Side-chain changes in a minibinder against a bacterial PqqD family protein

A methionine stands out in the binding site of this bacterial PqqD family protein. Its backbone pairs with the first strand of a 94-residue minibinder, while the binder's aromatic rings gather around its side chain. Nearby, the target's helices meet the binder's second strand and the loop that follows it.

Target sequence: MLSINEKINYEDKGEFLVISLNEDGFMLEDKTSIFIFHRIEAKKFKNIDEAVSRLSKEFDTDNQNMYIVREQIKAFIEELLKYDVVVMRQ

Starting binder sequence: NKAKKKIKKKISKEDLKEFRKLRKEFKKLGGVLLYFYKKGGIEVAAVYIDSPETSEEKIKKGKELIKRMKKILKKIKNVTKEEFYAFYELISEN

Backbone model:
């Protein structure tokens, strides 16, 4: 399951979201990134592919650009995984 | 704000002005910035989570802007976590 790391603390300030994890800090400064964060928090996805597939449908784009949108959502989730903001659990 | 004054002393006026410019330009491309604080340093990663207008050309331009932003951030040393949070306020001012 792809989910938010239980050890994080966060504060959503609307225009940006502040995240604390142990000695590390993170900031999401965009409404799209904050939206994705909350979607992962609310719905624990089976894996990255499911998350990308379902989240990409939230964007109004044609089929040609949908490939780019999916790759960018995937890249964003991979960054969150890299820094342990999001975790993959069984 | 004490942390804001401290971080402001750790970045030159020229670098702060350039970083704000690069950040604004990147966001105009539809780019998304993710800021990280680790072990006294500030890092940035960029992804394009997209508007309908995303293109390969904009992604290439954005990667160049991010490279320049990373170069500025590498100059900032011995940052505290509180100073990192204040750094965002500093760079987001008009």
């Amino acid at each position: 399951m792809l989910s938010i790391n239980e050890k994080i603390n966060y504060e959503d300030k609307g225009e940006f979201l502040v995240i604390s994890l142990n000695e590390d800090g993170f900031m999401l400064e965009d409404k799209t990134s904050i939206f994705i964060f909350h979607r992962i928090e609310a719905k624990k996805f089976k894996n990255i592919d499911e998350a990308v597939s379902r989240l990409s449908k939230e964007f109004d784009t044609d089929n040609q650009n949908m490939y780019i949108v999916r790759e960018q959502i995937k890249a964003f989730i991979e960054e969150l995984l890299k820094y342990d903001v999001v975790v993959m659990r069984q | 704000n004490k942390a804001k004054k401290k971080i402001k002393k750790k970045i030159s006026k020229e670098d702060l002005k350039e970083f704000r410019k690069l950040r604004k330009e990147f966001k105009k491309l539809g780019g998304v910035l993710l800021y990280f604080y680790k072990k006294g340093g500030i890092e940035v990663a960029a992804v394009y989570i997209d508007s309908p207008e995303t293109s390969e050309e904009k992604i290439k331009k954005g990667k160049e802007l991010i490279k320049r932003m990373k170069k500025i951030l590498k100059k900032i040393k011995n940052v505290t976590k509180e100073e990192f949070y204040a750094f965002y306020e500093l760079i987001s001012e008009n």

All structures and binding effects described here are computed, not measured. Each step mutates the template, meaning the best design so far, and is judged against it. Mutations always refer to the binder.

Step 1. F84Y is predicted to diminish binding sharply. In the binder's fourth helix, Phe84 rests against the target's Gly25, Phe26 and Met27, that prominent methionine. With tyrosine, the complex cannot be modelled reliably, which suggests that this patch has little tolerance for an added polar hydroxyl. Phe84 stays.

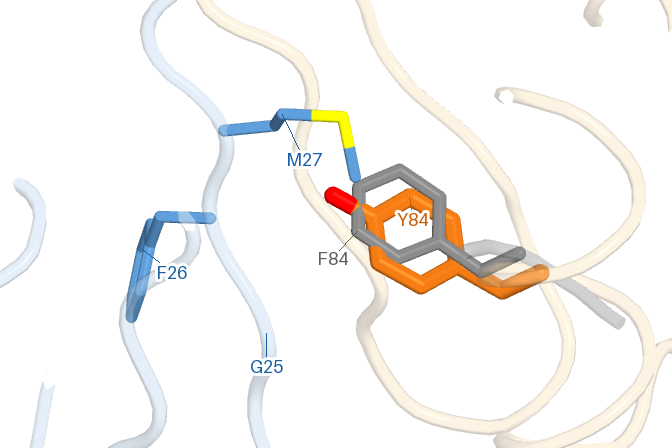
F84Y beside target Gly25, Phe26 and Met27, with the old side chain gray, the new one orange and target residues blue. Dashes in these pictures mark polar contacts in a single prediction; only those that persist from model to model count as bonds in the text.

Step 2. I49S and F84V together are expected to hurt badly and are dropped. Loop residue Ile49 normally nestles among the target's Thr32, Ile36, Phe59, Gln72 and Phe76, and the variant has no dependable bound structure. Both mutations remove nonpolar surface, a plausible cause, but their effects cannot be separated.

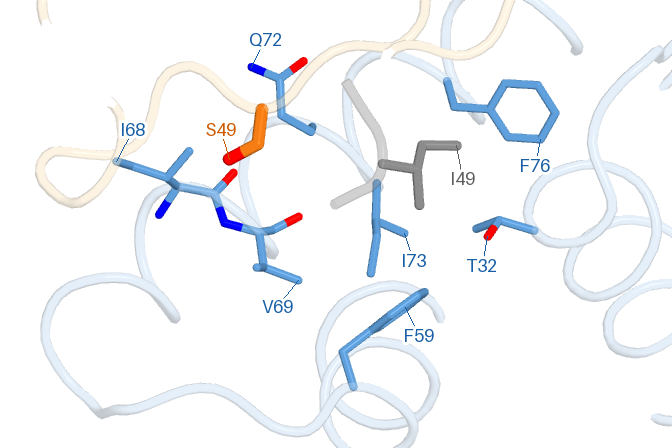
I49S, overlaid on the template's pose, near target Thr32, Phe59, Gln72 and Phe76.

Step 3. Y37W is predicted to be deleterious. Tryptophan keeps the first strand's backbone hydrogen bond to target Gly25 and reaches target Glu23, but elsewhere binder Lys27 loses its salt bridge to target Glu29. The larger ring may shift how the binder sits. The template keeps Tyr37.

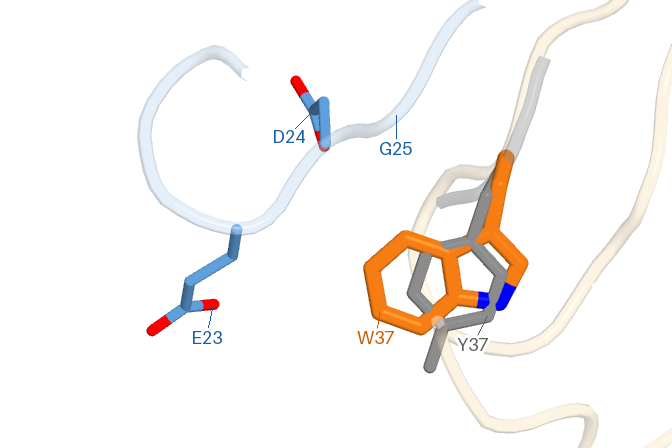
Y37W alongside target Glu23, Asp24 and Gly25.

Step 4. Y88F is predicted to be neutral and is not adopted. From the fourth helix, either ring lies against the target's Phe16, Met27 and Glu29, so the hydroxyl appears to contribute little.

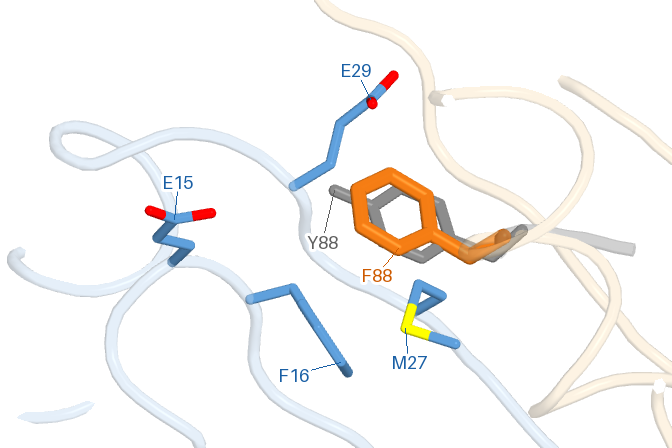
Y88F with target Phe16, Met27 and Glu29.

Step 5. For K27R, the prediction is essentially no change. Arginine in the second helix still touches target Glu29 but does not form lysine's salt bridge. That ion pair may be dispensable, so its loss alone is unlikely to explain step 3. Lys27 remains.

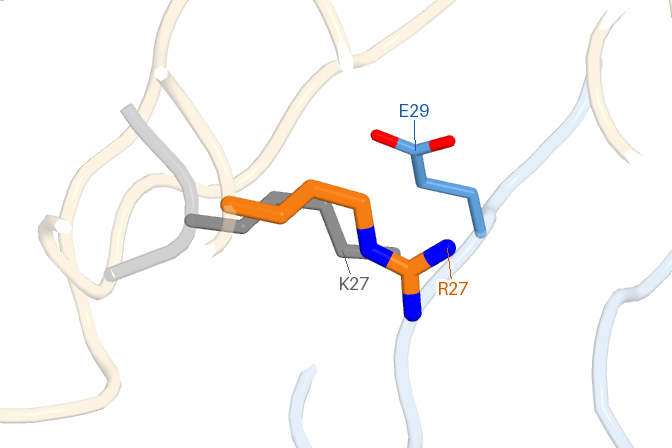
K27R next to target Glu29.

Step 6. Y85F is expected neither to help nor to hurt. This fourth-helix residue loses its hydrogen bond to the backbone of target Ile19, stays against target Val18 and trades target Met27 for Gly25. The bond perhaps gains little over hydrogen bonding to water. Tyr85 is retained.

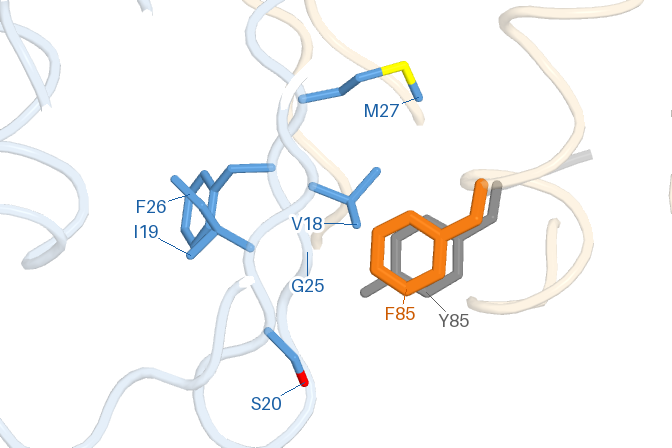
Y85F among target Val18, Ile19, Gly25 and Met27.

Step 7. L34I leaves predicted binding about the same, and the template is unchanged. Isoleucine on the first strand preserves the contact with target Leu28 and also meets target Phe76 and Glu79. Touching more residues does not necessarily mean a better fit.

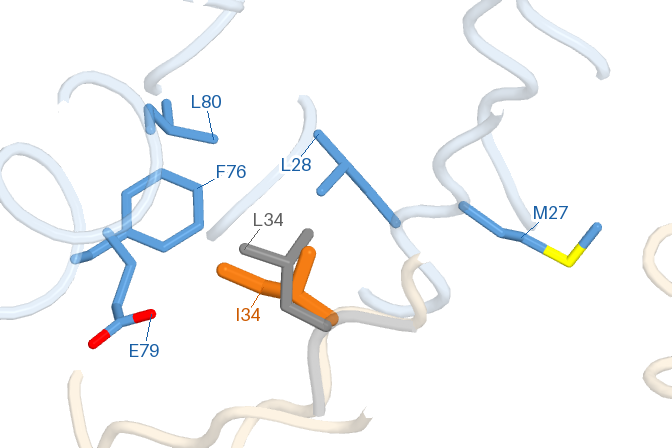
L34I facing target Leu28, Phe76 and Glu79.

Step 8. D50N is predicted to boost binding. Loop residue Asp50 only grazes target Val69, whereas asparagine hydrogen-bonds to target Asp30. A neutral amide can donate a hydrogen bond to a carboxylate that would repel aspartate, which probably explains the gain. D50N enters the template.

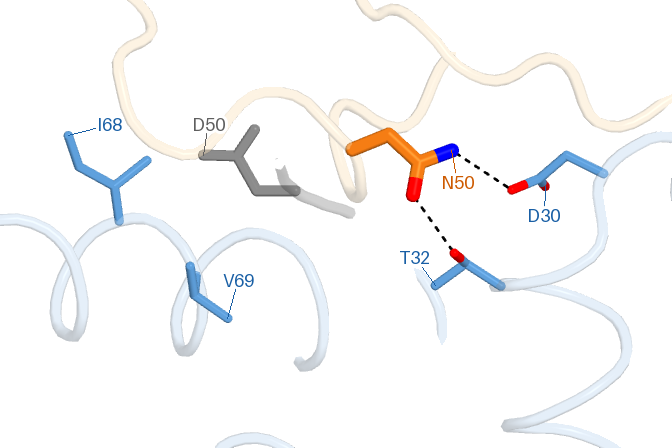
D50N near target Asp30, Thr32 and Val69.

Step 9. E53D is expected to make no real difference and is set aside. Glu53, in the same loop, brushes target Asn65, and the shorter aspartate has no lasting partner. That glancing contact seems to matter little.

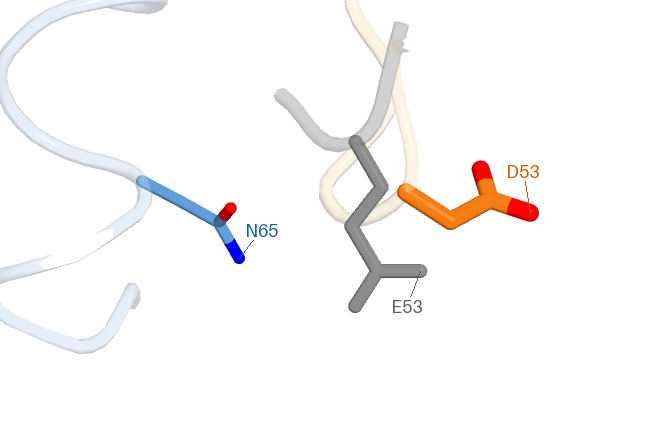
E53D with target Asn65.

Step 10. Combining E53G with Y88I is predicted to diminish binding. Gly53 makes no stable target contact, while Ile88 still meets target Phe16 and Met27 but no longer Glu29. A new salt bridge from binder Glu89 to target Lys13 does not compensate. The missing ring or a floppier loop could be responsible, and neither mutation is kept.

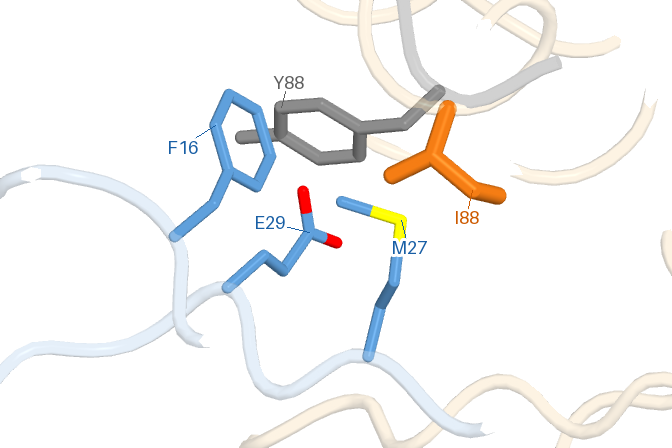
Y88I beside target Phe16, Met27 and Glu29.

Step 11. F84D is expected to hurt. Aspartate gives up the ring's contacts with target Gly25, Phe26 and Met27, and neighbouring binder Tyr85 loses its hydrogen bond to target Ile19. As in step 1, the patch appears to prefer a wholly nonpolar ring, so Phe84 stays.

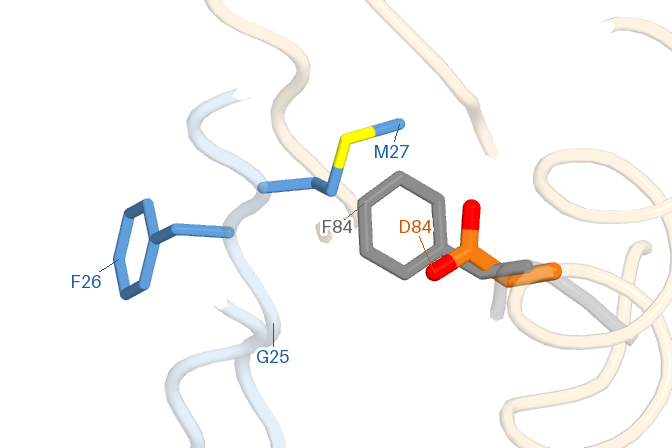
F84D with target Gly25, Phe26 and Met27.

Step 12. F36I is predicted to be strongly beneficial and joins the template. Both side chains reach from the first strand to target Phe26 and Tyr83, and binder Lys81 gains a contact with target Asp24. These contacts do not explain so large an effect. Isoleucine's branching favors strand conformations, which might contribute.

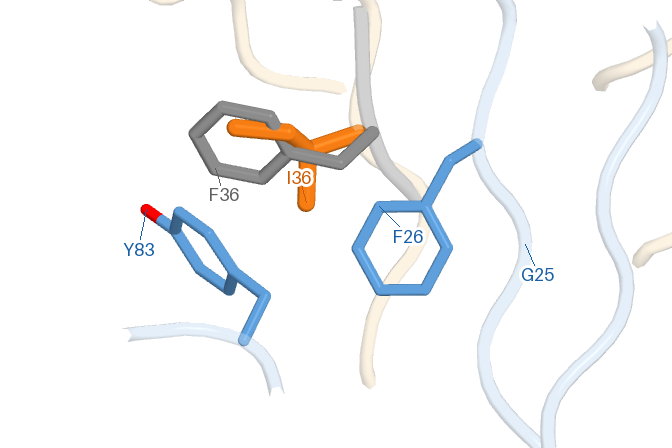
F36I near target Gly25, Phe26 and Tyr83.

Step 13. Y48I is expected to help. Tyr48, on the second strand, leans on target Gln72 and Phe76. Ile48 instead makes a backbone hydrogen bond to that glutamine, while binder Ile49 loses one. Binder Val32 now meets target Thr32 and Ser33, suggesting that the smaller side chain lets the strands settle differently. Y48I is carried forward.

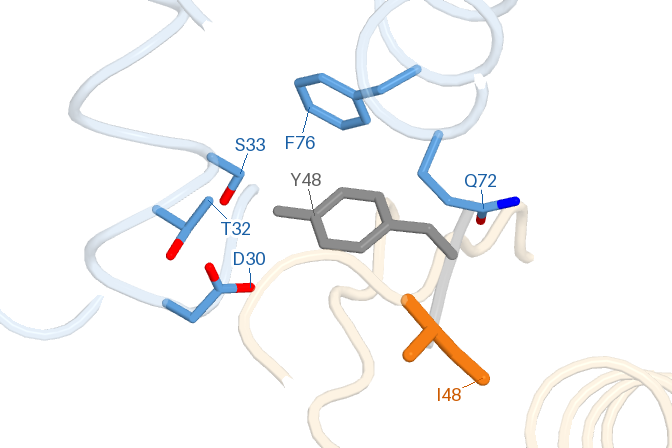
Y48I amid target Thr32, Ser33, Gln72 and Phe76.

Step 14. Together, A46G and T54L are predicted to boost binding, and both enter the template. Position 46, on the second strand, has no persistent target contact before or after. In the loop, Leu54 extends threonine's contact with target Ile68 to Val69 as well. Better nonpolar coverage is a reasonable explanation, but neither mutation is tested alone.

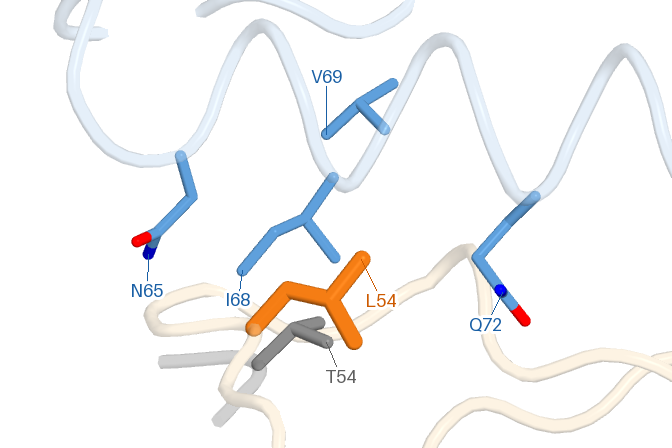
T54L alongside target Ile68 and Val69.

Step 15. The predicted effect of Y37S is neutral. Serine loses the ring's contact with target Asp24 but preserves the backbone hydrogen bond to target Gly25. Together with step 3, this suggests that strand pairing matters more here than side-chain bulk. The template retains tyrosine.

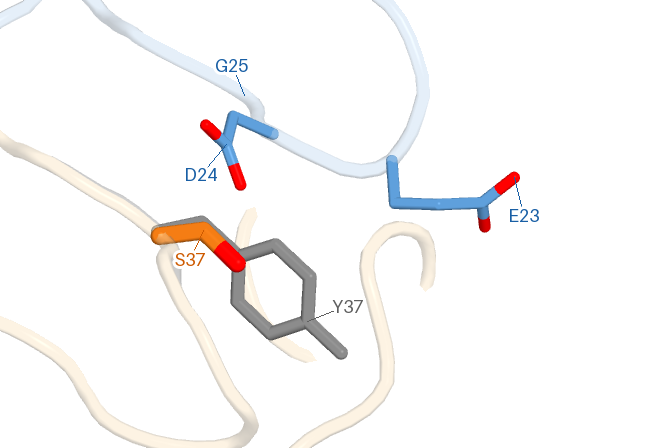
Y37S beside target Glu23, Asp24 and Gly25.

Step 16. L34V is expected to leave binding much as it is, and is not adopted. Valine still touches target Leu28 while exchanging target Phe26 and Leu80 for Phe76. As step 7 also suggests, this position seems to accept various branched nonpolar side chains.

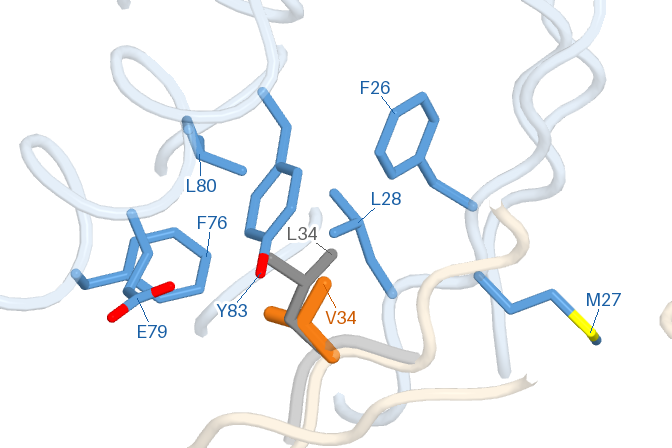
L34V among target Phe26, Leu28, Phe76 and Leu80.

The best design is the template from step 14, carrying F36I, A46G, Y48I, D50N and T54L. It is predicted to bind far better than the starting design, and its interface is modelled with confidence.

Final binder sequence: NKAKKKIKKKISKEDLKEFRKLRKEFKKLGGVLLYIYKKGGIEVAGVIINSPELSEEKIKKGKELIKRMKKILKKIKNVTKEEFYAFYELISEN

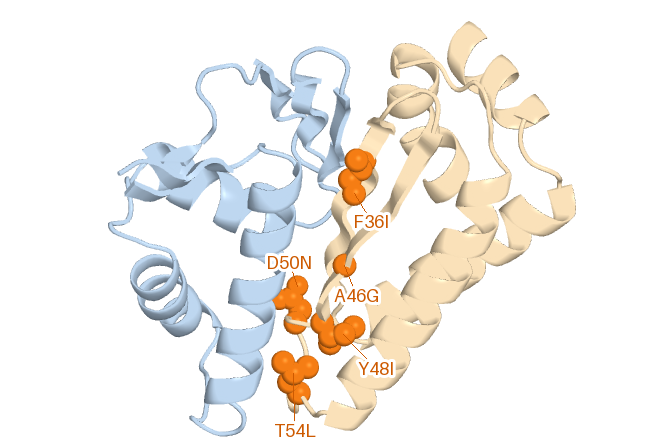
The final complex, with the target pale blue, the binder pale orange and side chains that differ from the start as orange spheres.

The predictions favor a binder that pairs its first strand with the target's Gly25 and Met27 through the backbones of Tyr37 and Tyr35, and covers the area around that methionine with rings at positions 84, 85 and 88. Phenylalanine is preferred at 84, while either phenylalanine or tyrosine serves at 85 and 88. On the first strand, isoleucine is strongly favored over phenylalanine at 36, and leucine, isoleucine or valine suits 34.

Toward the target's helices, the predictions favor isoleucine at binder position 48, a neutral amide at 50, and nonpolar Ile49 and Leu54, although the evidence for those last two comes from paired mutations and Leu54 is accompanied by Gly46. They argue against tyrosine or aspartate at 84, tryptophan at 37 and aspartate at 50, as well as the combinations I49S with F84V and E53G with Y88I.